Client: My target is ribonuclease H from Macrococcus: MAQIFIDASTKQNPLHSACGIILKLDDKTIEYGEYLGAVDNHIAEWQSLIIGMKLALANDCKTLLIKSDAKIVVDSIDKNYVKQSLFKPYLQEYLQLKPNFDLIIINWIPRHQNKHADTIARRTLQRYL

The starting nanobody is: QVQLVESGGGVVQPGRSLRLSCAASGFTISSNSMGWYRQAPGKQRELVASIALLADFKNYADSVKGRFTISRDNSKNTMYLQMNSLKPEDTAVYYCARFPIIISDSDDGEDYWGQGTQVTVSS

The two are predicted to dock like this:
């Protein structure tokens, strides 16, 4: 089962975010970072999730264990519900991507267990400042 | 050879519109994270709009939300910035940019910038 670690890094004044993604396959580990621009930390975590799922599909993953330290995102997916309309398009995109996998599981992890993805996100962000 | 060429700048009155173009050569814009920066005299360069590669998310600075729209035409290898309801505060040199992506064994670590196009909004 492939594992993917998802994180985002956000700075204020001015507002900038980047994603950091670690995709662990049977034979290799892929580090992926992408600049997201001027989005807040919650949107950045949602966008990072969707980007991570698309990266996994581009690498032919049929089963995926997603690990995120964004509790709001994990809880929203577990409940299949978001309260804020701003997040609805991201939950809808998750649901549209989900059928491309035979099995997909999302787990919350504490921030200290997500340091590698955090490092990639911070490095990506610093390259655009 | 990677090259980005901006066009469409000019002098306009407040409230008017401009469309900036960024013609890319030496790479495919649909395979890259792209964006627009601007720099006013005496100020730091600021990100105005970006478009993410994998998810095609379009993100905007708060100062331009609802007024500016980033887009791209893959058949022309060209990115656009539609700027509506222009204000004097939008006066700057505008740069298109290709943002490098971190991928483990493929380090395309060079960002590329155009020469810039001047936008001046004044009475």
């Amino acid at each position: 089962m492939a594992q993917i670690f998802i994180d985002a890094s956000t700075k204020q004044n001015p507002l900038h975010s980047a994603c950091g993604i670690i995709l662990k396959l049977d034979d290799k580990t892929i580090e992926y970072g992408e600049y997201l621009g001027a989005v807040d930390n919650h949107i950045a975590e949602w966008q990072s999730l969707i980007i991570g799922m698309k990266l996994a599909l581009a690498n032919d993953c049929k089963t995926l264990l997603i690990k995120s330290d964004a509790k709001i995102v994990v809880d929203s997916i577990d409940k299949n519900y978001v309260k804020q309309s701003l997040f609805k398009p991201y939950l809808q995109e998750y649901l549209q991507l989900k059928p491309n996998f035979d099995l997909i599981i999302i787990n919350w992890i504490p921030r200290h267990q997500n340091k590698h993805a955090d490092t990639i996100a911070r490095r990506t962000l610093q390259r655009y400042l | 050879q990677v090259q980005l060429v901006e066009s469409g700048g000019g002098v306009v009155q407040p409230g008017r519109s401009l469309r900036l173009s960024c013609a890319a050569s030496g790479f495919t814009i649909s395979s890259n994270s792209m964006g627009w920066y601007r720099q006013a005299p005496g100020k730091q360069r600021e990100l105005v709009a970006s478009i993410a590669l994998l998810a095609d998310f379009k993100n905007y600075a708060d100062s331009v939300k609802g007024r500016f729209t980033i887009s791209r035409d893959n058949s022309k290898n060209t990115m656009y910035l539609q700027m509506n309801s222009l204000k004097p505060e939008d006066t700057a040199v505008y740069y298109c940019a290709r943002f490098p992506i971190i991928i483990s064994d493929s380090d395309d670590g060079e960002d590329y910038w155009g020469q810039g196009t001047q936008v001046t909004v004044s009475s």

How does it sit?

Consultant: Numbering each chain sequentially, the binder's CDR3 pairs backbone to backbone with a target strand at E31 and G33, and reaches the target's helical R127 and Y128. CDR2 hydrogen-bonds to target E34, L36 and Q47 and covers a helical patch around I50 and I51. Framework L47 rests on target Y35 and G37. Every structure and shift in binding here comes from computation, not experiment.

Client: Binder A55, in CDR2, grazes target I50, I51 and K54. What does A55->W do?

Consultant: Computed binding goes down sharply. The variant has no reliable pose, so I can only infer that tryptophan is too bulky to fit against this helix.

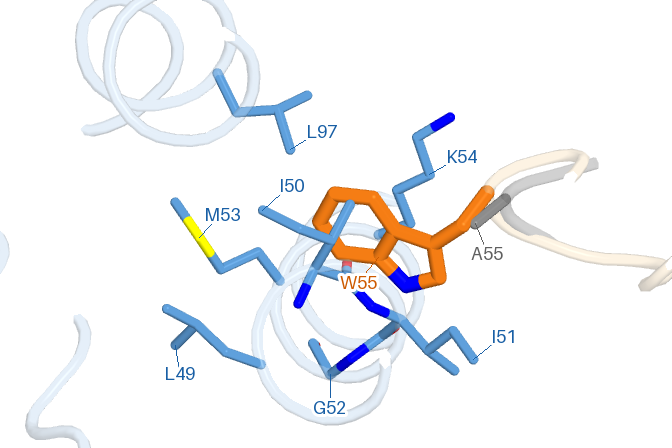
A55->W is overlaid on the parent's pose near target I50, I51 and K54, with the old side chain gray, the new one orange and target residues blue. In every panel, a dashed line is a polar contact in that particular model; a bond that most other predictions lack is treated as absent in the text.

Client: Binder S33, in CDR1, lightly touches target E34 and Y35. What about S33->T?

Consultant: It is predicted to weaken binding. Threonine packs against E34 and hydrogen-bonds to it, so the contacts don't explain the loss. Its extra methyl may fit awkwardly.

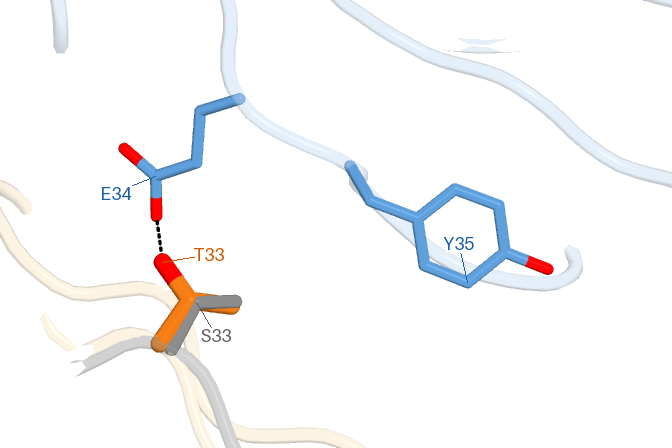
S33->T is shown beside target E34 and Y35.

Client: CDR2's F57 lies against target Q47, I50, I51 and Y90. How does F57->I fare?

Consultant: The calculation disfavors it. Isoleucine keeps Q47 and I50 but loses I51 and Y90. A shorter, branched side chain probably covers this largely hydrophobic patch less well than a ring.

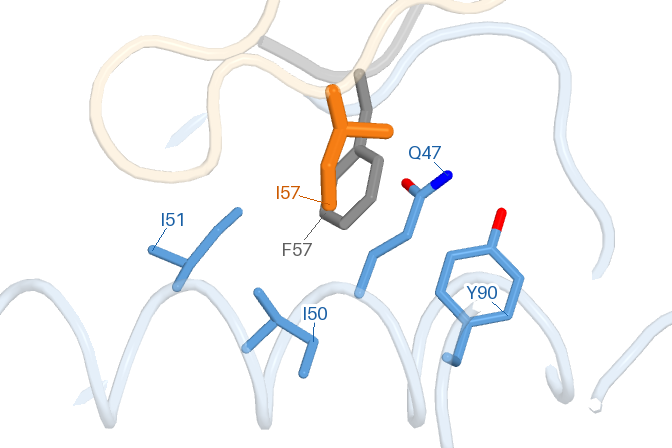
F57->I is shown with target Q47, I50, I51 and Y90.

Client: And F57->G, removing the side chain from that patch altogether?

Consultant: Computed binding is about the same. Glycine makes no lasting contact, and the pose shifts: binder S50 and N59 lose their hydrogen bonds to target L36, while binder A52 and L54 gain contacts with target E34. The rearrangement may compensate for the missing ring. The parent keeps F57.

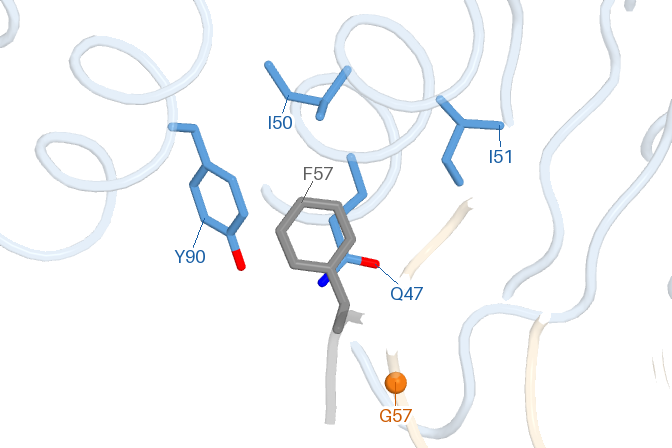
F57->G is shown with target Q47, I50, I51 and Y90.

Client: Back at the binder serine beside target E34 and Y35, what does S33->N do?

Consultant: This variant is predicted to bind more weakly. Asparagine hydrogen-bonds to target Y32 and the G33 backbone, but the pose moves, breaking the bonds from binder S50 to target L36 and binder L53 to target E34. The new bonds seem a poor trade.

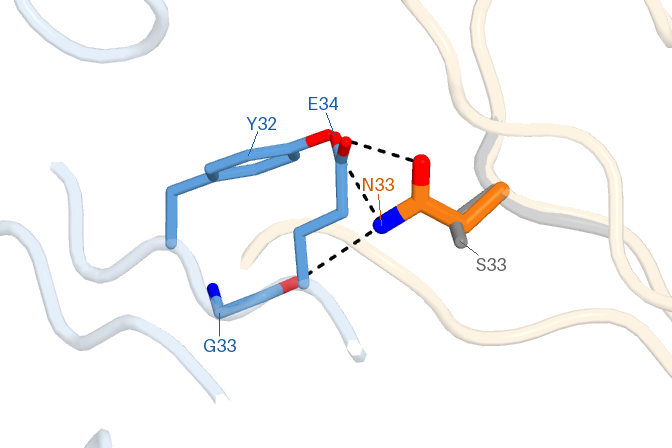
S33->N is shown near target Y32, G33 and E34, with the parent overlaid on the new pose.

Client: CDR3's D107 just brushes target R127. What happens with D107->Y?

Consultant: Predicted binding hardly changes, so D107 stays. Tyrosine lies against R127 and hydrogen-bonds to the backbone of target R123, which perhaps only offsets removing a negative charge near arginine.

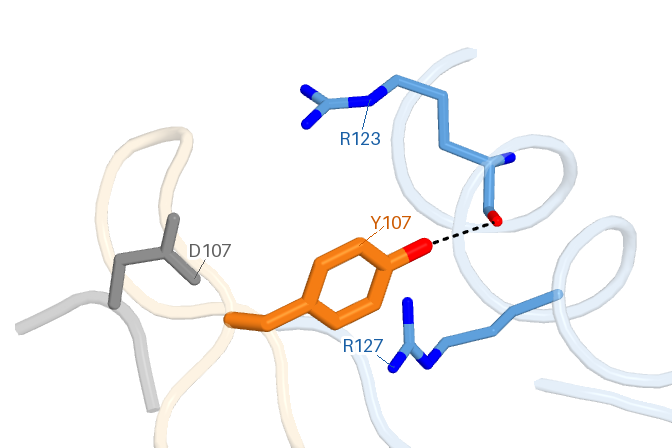
D107->Y is shown beside target R123 and R127.

Client: CDR3's F99 rests against target Y35 and Y128. How about F99->L?

Consultant: The calculation has no real preference, and F99 stays. Leucine only skims Y35, while binder L47 picks up target Y128, possibly making up for the lost aromatic packing.

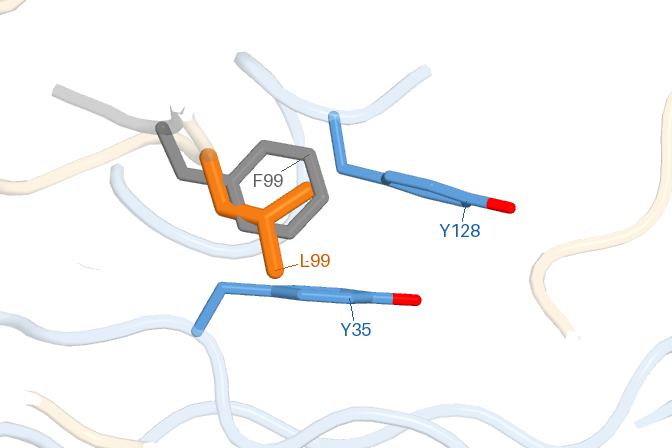
F99->L is shown with target Y35 and Y128.

Client: CDR3's D111 has no consistent contact with the target. What does D111->P do?

Consultant: Computed binding goes up, and this variant becomes the parent. Proline packs against target Y128. Elsewhere, binder S33 gains a hydrogen bond to target E34, and binder P100 leaves target R127. Proline's ring suits an aromatic face and restricts the backbone, so it may both add packing and steady the loop.

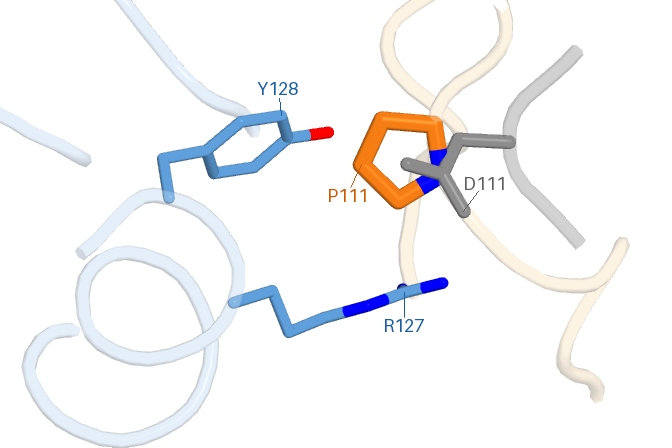
D111->P is shown near target R127 and Y128.

Client: CDR2's L54 nestles against target Y32, I51 and L55. What about L54->I?

Consultant: Computed binding holds level, and the mutation is not kept. Isoleucine retains those partners and adds target K54, suggesting that either hydrophobic shape serves here.

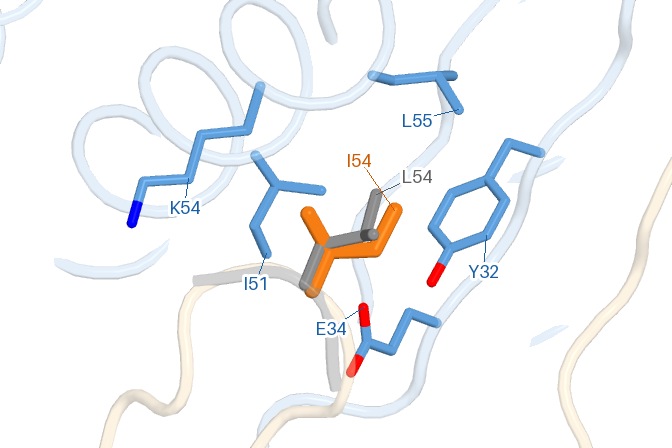
L54->I is shown among target Y32, I51, K54 and L55.

Client: CDR3's E110 makes only glancing contact with target R127. And E110->D?

Consultant: It is essentially neutral in the calculation, so E110 remains. The shorter aspartate keeps the charge and the marginal contact. Binder D108 gains a salt bridge to R127 while binder S33 loses its hydrogen bond to target E34, changes that may cancel.

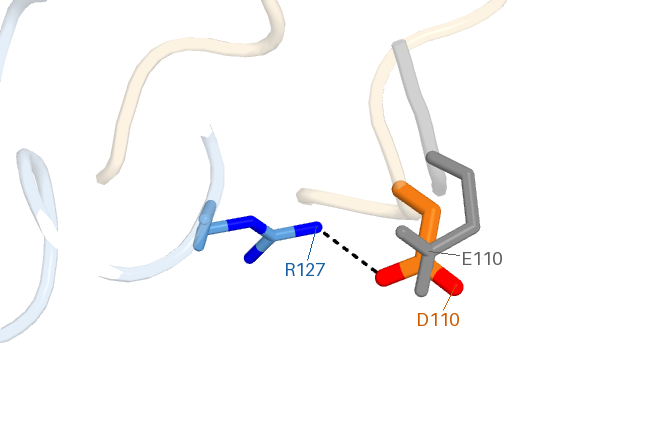
E110->D is shown beside target R127.

Client: In this parent, binder S33 hydrogen-bonds to target E34. How does S33->I do?

Consultant: It is predicted to diminish binding. Isoleucine touches E34 but has no hydroxyl to bond with it, and binder I101 loses its packing there. Since threonine and asparagine also fare worse despite forming hydrogen bonds, size is the likelier shared problem.

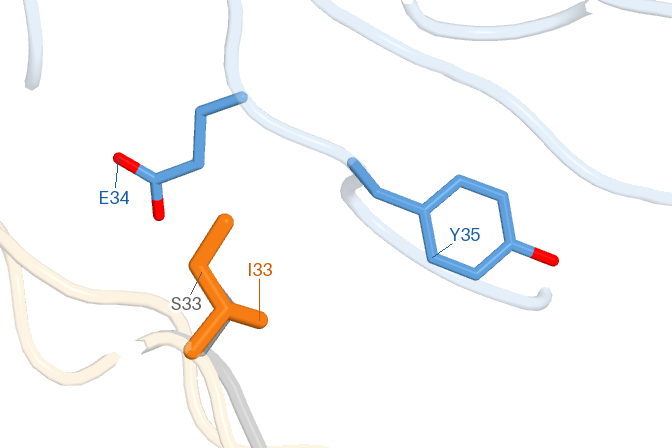
S33->I is shown with target E34 and Y35.

Client: CDR2's N59 hydrogen-bonds to target Q47 and the L36 backbone, and touches V39. What follows from N59->W?

Consultant: Computed binding goes down. Tryptophan lies on target A38 and V39 and bonds to the A38 backbone, but both original hydrogen bonds disappear, as does the one from binder S50 to L36. Extra surface apparently cannot replace that polar network.

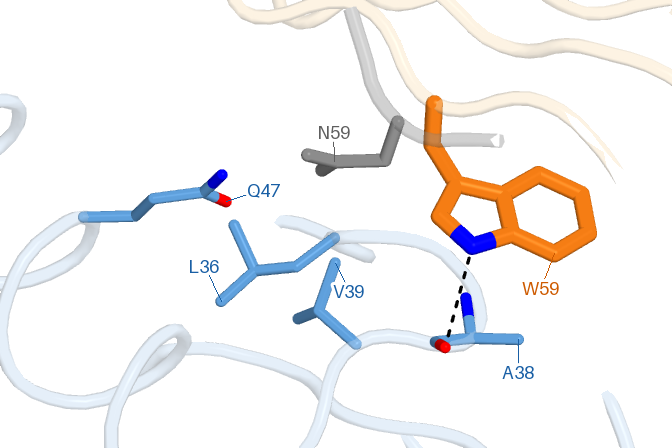
N59->W is shown among target L36, A38, V39 and Q47.

Client: Binder F57 still covers target Q47, I50, I51 and Y90. What about F57->L?

Consultant: That is predicted to weaken binding. Leucine holds Q47 and I51 but misses I50 and Y90. Like isoleucine, it seems unable to span the patch.

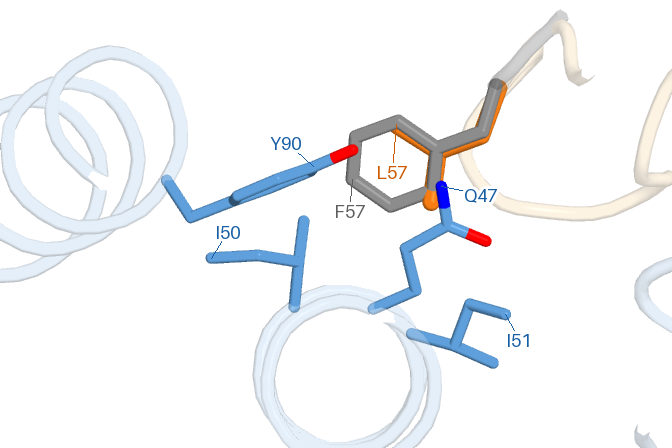
F57->L is shown with target Q47, I50, I51 and Y90.

Client: And F99->R, where the binder's ring meets target Y35 and Y128?

Consultant: It is disfavored by the calculation. Arginine contacts both tyrosines, and binder D108 gains a salt bridge to target R127, so the contacts offer no clear explanation. Given that leucine is tolerated, the cost may lie in partly burying a charge.

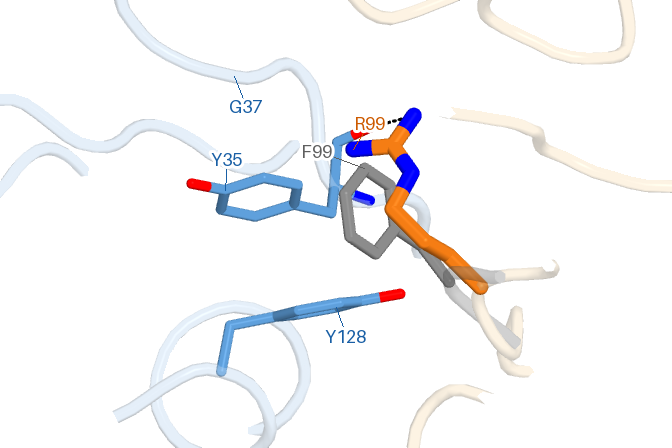
F99->R is shown near target Y35, G37 and Y128.

Client: CDR2's A52 only just reaches target E34. What does A52->T do?

Consultant: It is predicted to boost binding greatly, and it joins P111 in the parent. Threonine packs against target E34 and L36, while binder S33 trades its hydrogen bond with E34 for packing. The small, branched side chain probably fills space that alanine leaves over the strand.

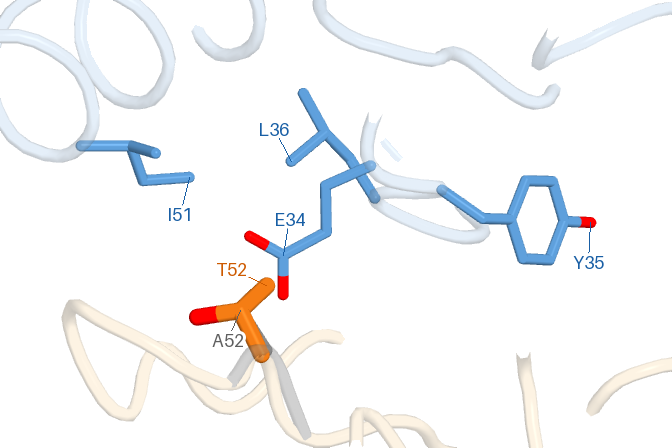
A52->T is shown with target E34, Y35, L36 and I51.

Client: CDR3's S104 pairs its backbone with that of target E31. How does S104->Y fare?

Consultant: The variant is predicted to bind more weakly. The backbone bond survives, and tyrosine adds no contact. The cause is unclear, though a bulky ring may be awkward at this strand edge.

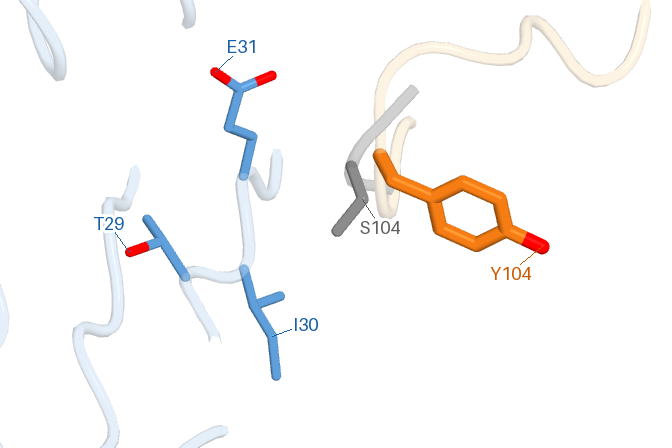
S104->Y is shown beside target T29, I30 and E31.

Client: With T52 and P111 present, binder F57 still meets target Q47, I50, I51 and Y90. What does F57->I do here?

Consultant: Computed binding goes down again. Isoleucine now keeps I51 along with Q47 and I50, but still misses Y90, and binder T52 loses target L36. Both aliphatic replacements give up Y90, suggesting that the ring's reach matters in this pose.

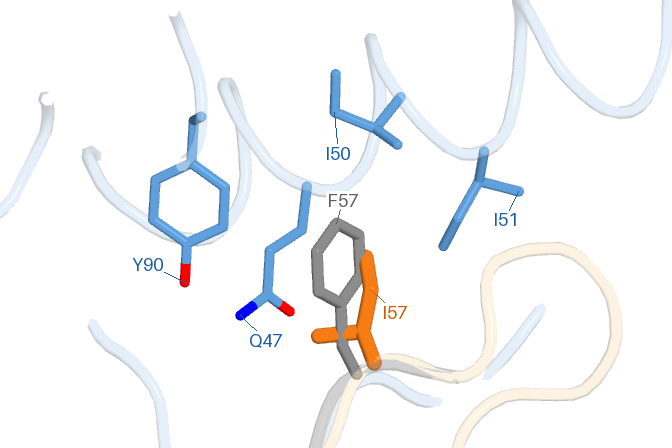
F57->I is shown against target Q47, I50, I51 and Y90.

Client: Binder N59 bridges target L36 and Q47 while touching V39. What about N59->Q?

Consultant: The calculation strongly disfavors it. Glutamine keeps only V39. Binder S50 loses its bond to L36, and binder P100 and P111 lose contacts with target Y128. An extra methylene probably puts the amide out of register, with effects that spread across the interface.

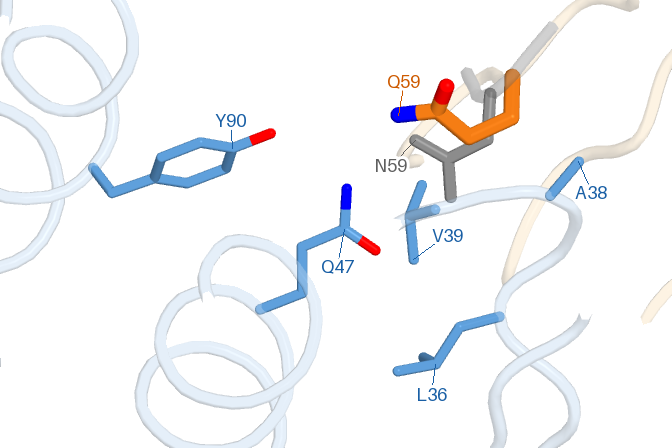
N59->Q is shown among target L36, V39 and Q47.

Client: Which design comes out best overall?

Consultant: The one carrying A52->T + D111->P, which has a confidently modelled interface and is predicted to bind far more tightly than the start: QVQLVESGGGVVQPGRSLRLSCAASGFTISSNSMGWYRQAPGKQRELVASITLLADFKNYADSVKGRFTISRDNSKNTMYLQMNSLKPEDTAVYYCARFPIIISDSDDGEPYWGQGTQVTVSS

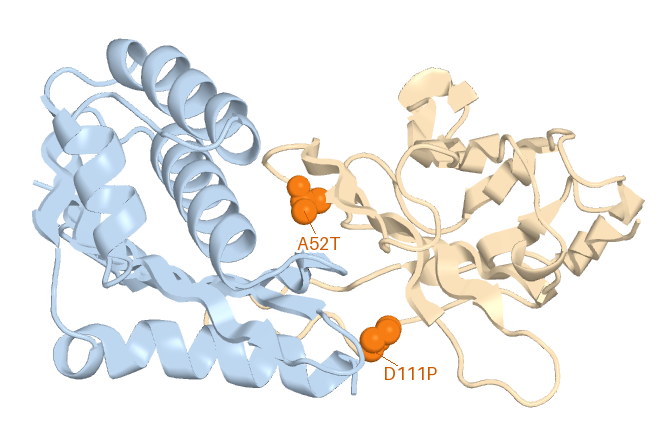
The whole final complex is shown with the target pale blue, the binder pale orange and the side chains from A52->T + D111->P as orange spheres.

Client: So what does this target want from a binder?

Consultant: The predictions favor a binder that follows the target strand from E31 to L36 and packs against the helices beside it. Binder I102 and S104 supply the backbone pairing, while S50 and N59 bond to the backbone of target L36. Asparagine appears to have the length that position 59 needs. The gains come from modest side chains at underused binder positions: threonine at 52 over the strand, and proline at 111 against target Y128.

In this pose, the calculation prefers phenylalanine at binder position 57, and glycine breaks even with a shifted pose. Position 54 accepts leucine or isoleucine, and 99 accepts phenylalanine or leucine. The predictions argue against enlarging S33, putting large rings at 55 or 104, lengthening N59, or placing leucine or isoleucine at 57 or arginine at 99. Added contacts alone are a poor guide, especially when they displace existing hydrogen bonds to the strand.